Designing a minibinder against a cassava RNase H type-1 domain

The binder covered a largely hydrophobic surface of an RNase H type-1 domain-containing protein from Manihot esculenta, where helices near the C-terminus lay beside several strands. Structures and binding outcomes alike were computer predictions, and none was measured.

Target sequence: MARMKLCCDWLELAREETFLKANVDAAVFPDGFIGVGGVLRSYDGSFVGACQHRLLGYFSPKTAELIAIREVLSWIKRLGYDQIVLESDALTVVKALLSFSTSDFSSFGSLVDYCKSLIAEMNSVSVSFVPRSANSVAHLIARAASTISDRMEWLNTPLQLIVHALMLDFQI

Starting binder, 77 residues: QPPLSDATKQEIEFIIQVLAQALQNAEQNPNLNFVDFAKDFDEDDDDDDDDLSADEKMEKAKRTMKRMLQKLLQMLQ

The two are predicted to dock like this:
Amino acid sequence: MARMKLCCDWLELAREETFLKANVDAAVFPDGFIGVGGVLRSYDGSFVGACQHRLLGYFSPKTAELIAIREVLSWIKRLGYDQIVLESDALTVVKALLSFSTSDFSSFGSLVDYCKSLIAEMNSVSVSFVPRSANSVAHLIARAASTISDRMEWLNTPLQLIVHALMLDFQI
Amino acid sequence: QPPLSDATKQEIEFIIQVLAQALQNAEQNPNLNFVDFAKDFDEDDDDDDDDLSADEKMEKAKRTMKRMLQKLLQMLQ
């Protein structure tokens, strides 16, 4: 009893303390590109990092979201994090990733299978649906990707210092 | 007005960085699609945009973005 409770408590504490929340979104642009946005926060809501990609391709909104999930999970894995709650506002995509069924052989289905494999390679990744109002920063990053040539990331930079420098540079 | 939480301040600061970086990128590379992005922050959805040249649309987009940045910076104070 006590040994099992301590083990469960340790696992729950490890999840909460090392658990990061990743919000993901995609934007489809009329010029044949998509934007990918991802933001990573610690369990207490503190900013950990963000990524932004502009990718060539004509994709449906649901395929673009799945590409965004692939890109953000790959990014998180490269950073060395593997305990994640991934949040997306694309319900169809979240349902596809949570399904036990093998996908068909379509481009979308192959991408679902790839994302499932990537999730399985990580220690603890869960996928949840959130409304757009709870995904607004990821949406902003994805929309802003039309303004970059390839990719951007934000890591380990005190945001307060960057805001101060930007205020000086723009004379705001 | 109640004081903003630390998490809310961090989020506003990050949003400022994203918008400021987008504006800086538009200054350095006008071929990127900044005008459509800036429309997300345009509270006035009027028909005057239909008569604007490409250069005039870009300058309006930059003014819109600078106004949004100013509003966000005010929220931090």

The binder met this surface mainly through its first and second helices, with some help from its fourth. A script chose the substitutions, all in the binder. Each step was built on and compared with the working design, the best variant up to that point.

Step 1 changed Phe41 to Glu and Leu73 to Ile. In a word, predicted binding was worse, and by a wide margin. Phe41 had rested on target Leu140, and Leu73 on target Met167 and Ile172. The variant could not be placed reliably, so its contacts were unknown. A charge beside Leu140 may have been costly, though neither substitution was tested alone.

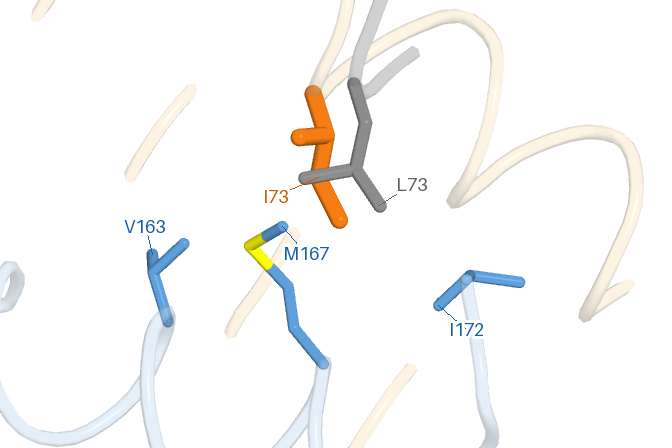
Leu73 to Ile near target Val163, Met167 and Ile172, with the old side chain gray, the new one orange and target residues blue. Throughout, dashed lines are the polar contacts of just the one model drawn; only those that persist from model to model count as bonds in the text.

Step 2, Phe14 to Lys with Leu76 to Tyr, was predicted to fall far short of the working design. Phe14 had filled a hydrophobic pocket lined by target Phe47, Ala50, Val137, Ile141, Trp154 and Leu159, while Leu76 only grazed target Val163. No dependable complex emerged. Burying lysine's charge in that pocket seemed the likelier cause.

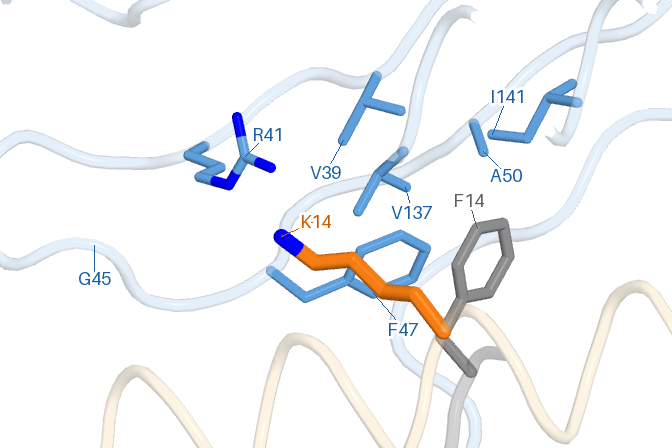
Phe14 to Lys among target Val39, Phe47, Ala50, Val137 and Ile141.

Step 3 combined Glu13 to Gln, Leu32 to Gln and Phe41 to Val, and its modelled binding was judged much worse. Position 13 kept target Leu159 but lost Gln160 and Val163. Gln32 gave up the leucine's contacts with target Thr147 and Ile148, and Val41 scarcely reached target Leu140. Packing had thinned at separate places, and the losses may have added up.

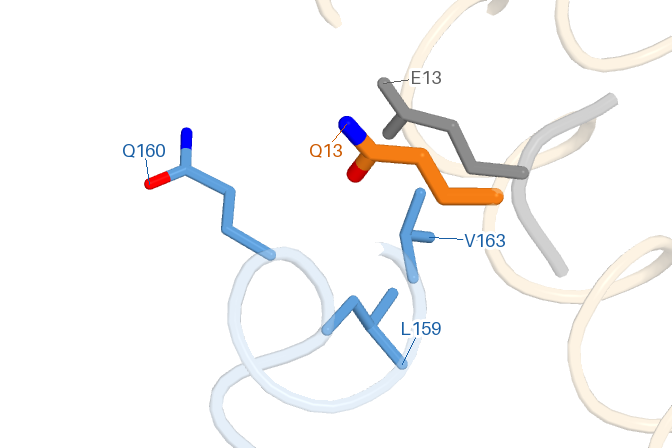
Glu13 to Gln beside target Leu159, Gln160 and Val163.

In step 4, the predicted effect of Thr8 to Ala, Phe14 to Leu and Gln74 to Arg was an improvement. Leu14 held on to target Phe47, Ala50 and Val137 and gained Val39, while losing Ile141, Trp154 and Leu159. Arg74 made a new contact with target Ile172, and position 8 had no lasting contact before or after. The pocket apparently accepted a smaller hydrophobic side chain, but the gain could not be assigned to one substitution. All three entered the working design.

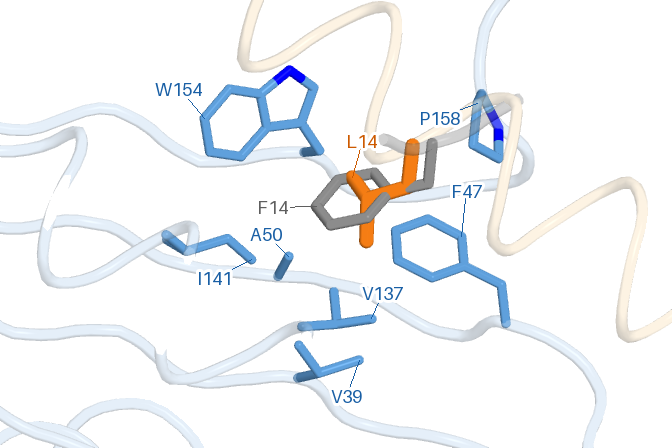
Phe14 to Leu among target Val39, Phe47, Ala50, Val137, Ile141 and Trp154.

Step 5 took Glu11 to Gln and Leu14 to Asp, and the prediction came out far worse. Gln11 traded a salt bridge to target Arg41 and contact with Val137 for a hydrogen bond to Ser136. Asp14 took over the bridge but lost target Val39 and Ala50. The binder shifted, losing the hydrogen bond from its Gln10 to the backbone of target Phe47 and bringing its Glu27 near the like charge of target Asp169. As with lysine, the pocket seemed ill suited to a charge, even one with a partner.

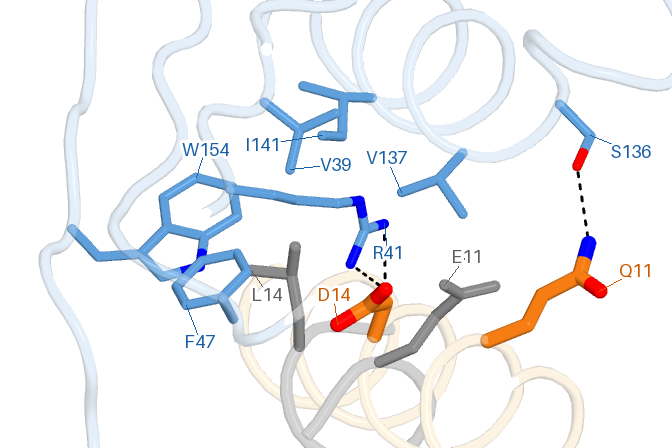
Leu14 to Asp and Glu11 to Gln near target Arg41, Phe47, Ser136 and Val137.

Step 6, with Lys66 to Ile, Leu69 to Gln and Gln77 to Trp, underperformed the working design in predicted binding. Ile66 kept the contact with target Phe170, but polar Gln69 only brushed that ring, which the leucine had lain against. Trp77 added contact with target Met167 but lost a hydrogen bond to the backbone of Ile172, and binder Arg74 also left Ile172. The added bulk perhaps failed to repay these losses.

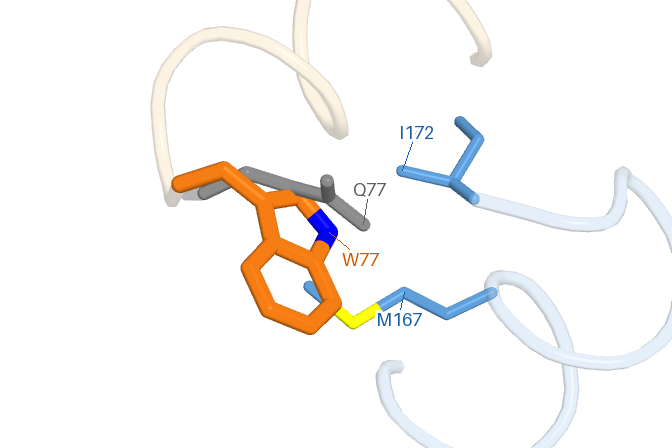
Gln77 to Trp beside target Met167 and Ile172.

Step 7 introduced Phe37 to Met, Asp40 to Pro and Leu76 to Phe, and computed binding was rated much poorer. Phe37 had spanned target Leu140, Arg143, Ala144 and Thr147, whereas Met37 reached only Ala144. Pro40 still touched target Arg143 but could not form the aspartate's salt bridge, and proline may also have strained the second helix. Position 76 moved from target Met167 to Leu159.

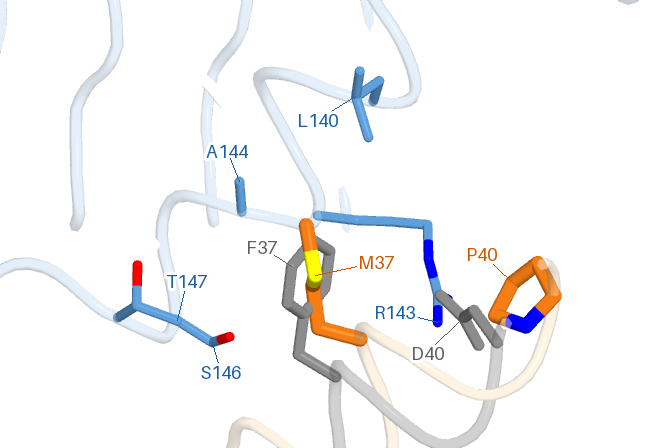
Phe37 to Met and Asp40 to Pro facing target Leu140, Arg143, Ala144 and Thr147.

Step 8 changed Ala7 to Pro and Gln24 to Arg, and the expected effect on binding was a gain. Pro7 settled against target Gly45, which alanine had hardly reached. Arg24 formed a salt bridge with target Asp169, where glutamine had lacked a stable partner. Proline is often tolerated near the start of a helix, and arginine complemented an acidic spot, so either could have helped. Both were carried forward.

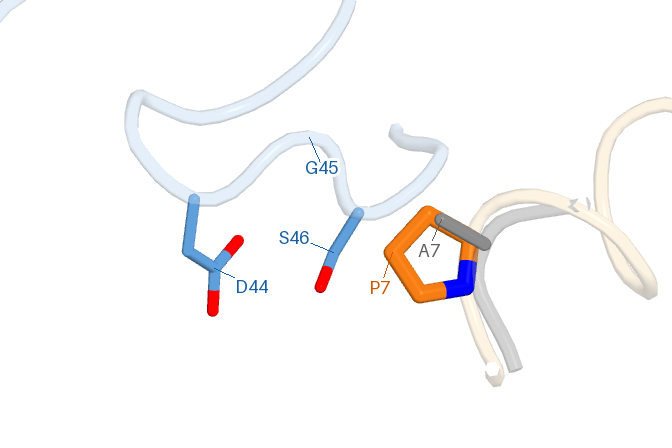
Ala7 to Pro beside target Asp44, Gly45 and Ser46.

Step 9 made Glu27 to Met, Arg67 to Lys and Gln70 to Arg, and the predicted result was roughly neutral. Met27 lay against target Phe170 as glutamate had, position 70 stayed on target Ile172, and position 67 still had no regular partner. Long side chains seemed able to stand in for one another here. The working design was kept.

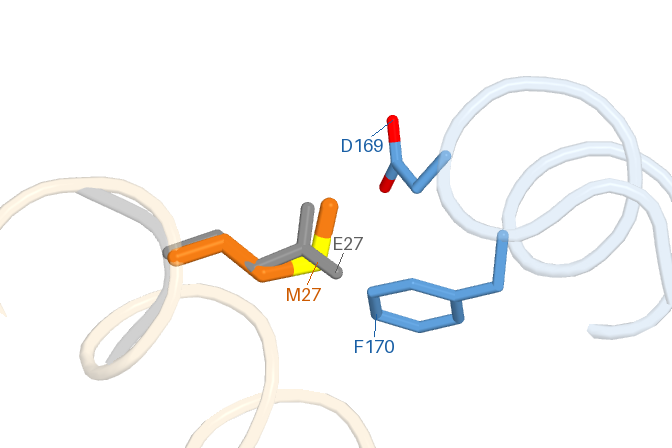
Glu27 to Met beside target Asp169 and Phe170.

Step 10, Glu13 to Ala with Leu19 to Val and Phe37 to Thr, trailed the working design badly in modelled binding. Ala13 lost target Leu159 and nearly lost Ile162, and Val19 dropped a faint contact with target Leu140. Thr37 kept target Ala144 and hydrogen-bonded to Ser146, but gave up Leu140, Arg143 and Thr147. Every side chain had shrunk, and the new bond probably could not replace the lost packing.

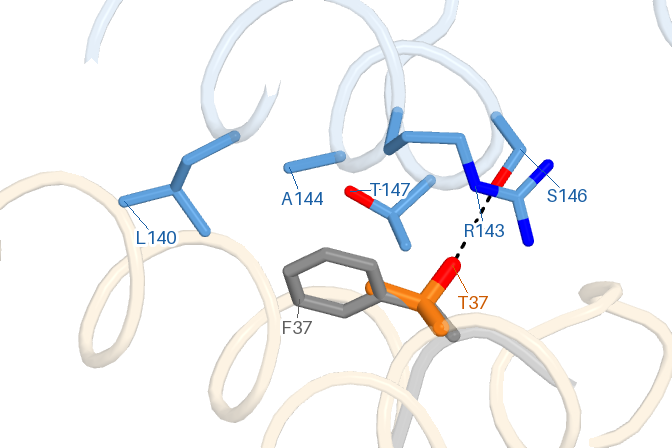
Phe37 to Thr facing target Leu140, Arg143, Ala144, Ser146 and Thr147.

Step 11 paired Glu27 to Ala with Phe37 to Tyr, and its predicted binding was judged worse. Ala27 no longer reached target Phe170. Tyr37 retained target Arg143, Ala144 and Thr147, and exchanged packing against Leu140 for a hydrogen bond to its backbone. The setback was milder than with methionine or threonine at 37, which suggested that the ring mattered, although the accompanying substitutions differed.

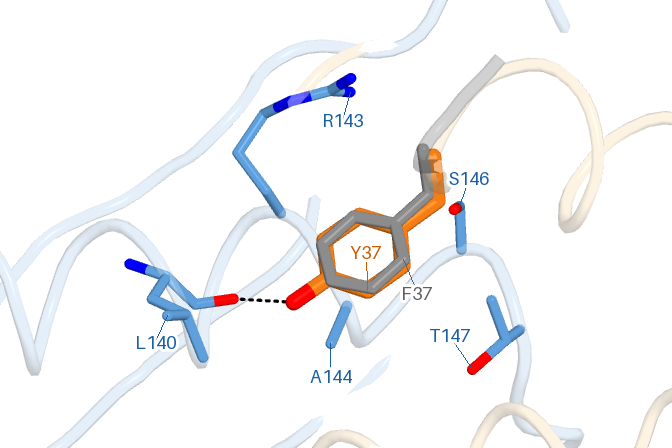
Phe37 to Tyr facing target Leu140, Arg143, Ala144 and Thr147.

In step 12, Glu27 to Met and Phe41 to Val had little effect on computed binding and were not kept. Met27 preserved the contact with target Phe170, while Val41 again made only glancing contact with target Leu140. A large ring at 41 thus appeared dispensable, hinting that the drop in step 3 owed more to the substitutions at 13 and 32.

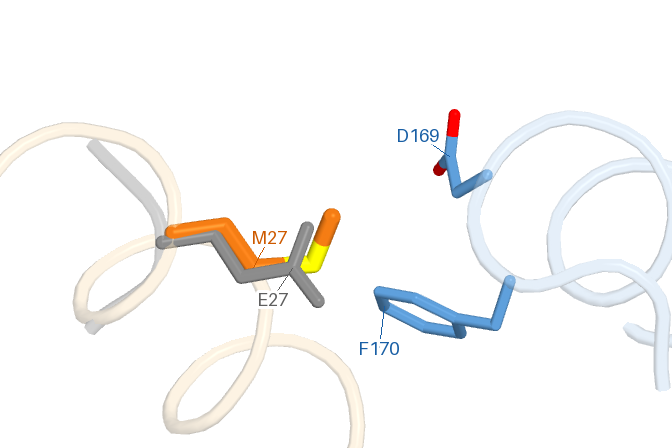
Glu27 to Met next to target Asp169 and Phe170.

Step 13 brought Ile16 to Ala, Glu27 to Gln and Pro30 to Asn, and the forecast for binding was much worse. Ile16 had leaned on target Leu166 and Glu27 on target Phe170, while Pro30 sat in a loop with no persistent target contact. The variant's position was too uncertain to read. Lost hydrophobic bulk at 16 or a looser loop were plausible but untested explanations.

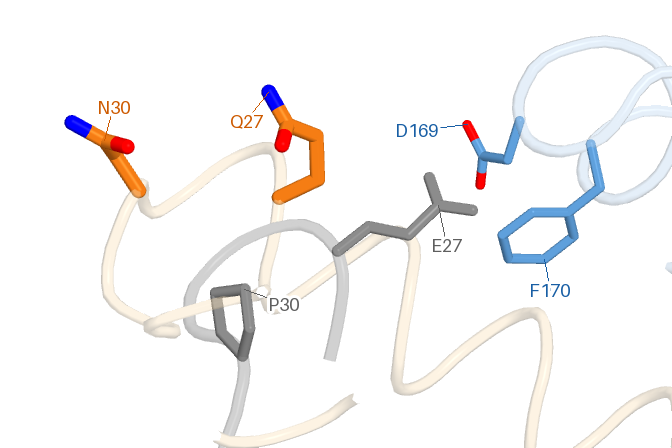
Glu27 to Gln and Pro30 to Asn, overlaid on the earlier design's pose, with target Asp169 and Phe170.

Step 14, comprising Pro7 to Gln, Val18 to Trp and Phe37 to Gln, was predicted to perform far below the working design. Pro7 had touched target Gly45, Val18 had fitted against target Ile141 and Trp154, and Phe37 had covered the patch around target Ala144. No trustworthy arrangement was found. Tryptophan may have been too large for the space at 18, and glutamine removed the ring at 37.

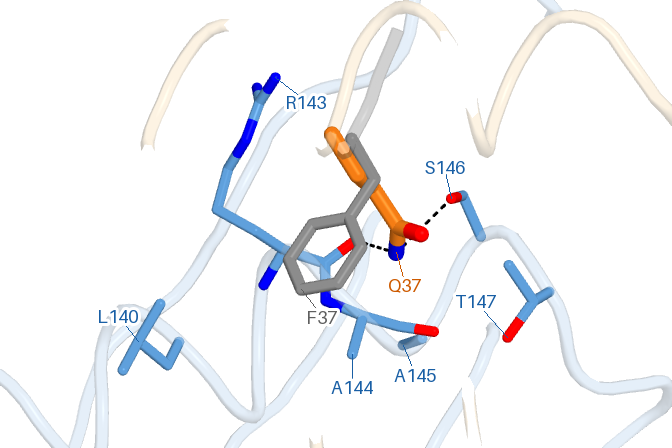
Phe37 to Gln near target Leu140, Arg143, Ala144 and Thr147.

Step 15 changed Glu27 to Met and Asp45 to Gly, and modelled binding was judged about equivalent. Met27 again met target Phe170, and binder position 45, in a loop, had no sustained target contact in either form. Little changed at the interface, and the working design stood.

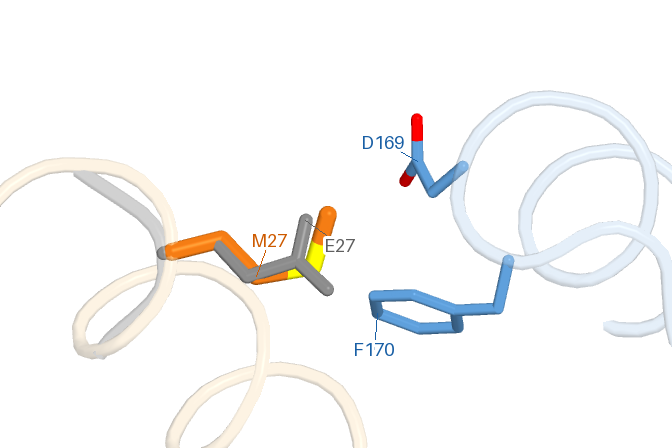
Glu27 to Met alongside target Asp169 and Phe170.

The best design overall came from step 8 and carried Ala7 to Pro, Thr8 to Ala, Phe14 to Leu, Gln24 to Arg and Gln74 to Arg. It was predicted to bind better than the start, with a confidently modelled interface.

Final sequence: QPPLSDPAKQEIELIIQVLAQALRNAEQNPNLNFVDFAKDFDEDDDDDDDDLSADEKMEKAKRTMKRMLQKLLRMLQ

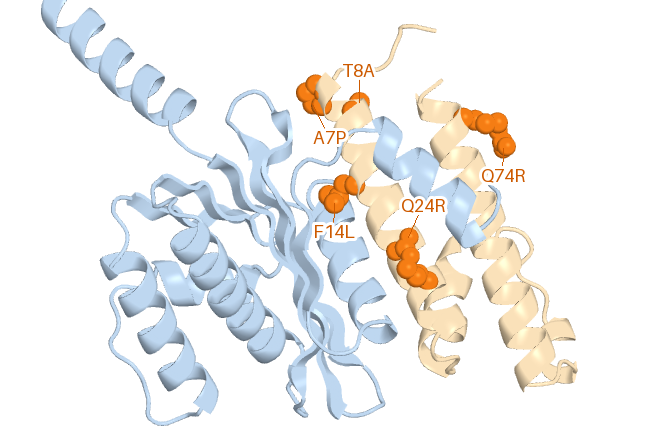
The whole final complex, with the target pale blue, the binder pale orange and side chains that differ from the start as orange spheres.

Although substitutions always came in groups, the predictions favored a hydrophobic binder face with charged partners around it. Binder position 14 suited leucine or phenylalanine in the pocket by target Phe47 and Ala50, and position 37 did best as phenylalanine across target Leu140, Arg143, Ala144 and Thr147. Binder Ile16 and Val18 supplied aliphatic packing against target Leu166 and Trp154, respectively, and Pro7 fitted against target Gly45. Salt bridges joined binder Glu11 to target Arg41, binder Asp40 to target Arg143, and binder Arg24 to target Asp169. Binder position 27 accepted glutamate or methionine against target Phe170, and 41 tolerated valine.

The predictions argued against a charge at binder position 14 and against replacing Phe37, even when a hydrogen bond was gained. More tentatively, they disfavored glutamate at 41, proline at 40, a bulky residue at 18, alanine at 16 or 27, glutamine at 69 and the loss of Glu13.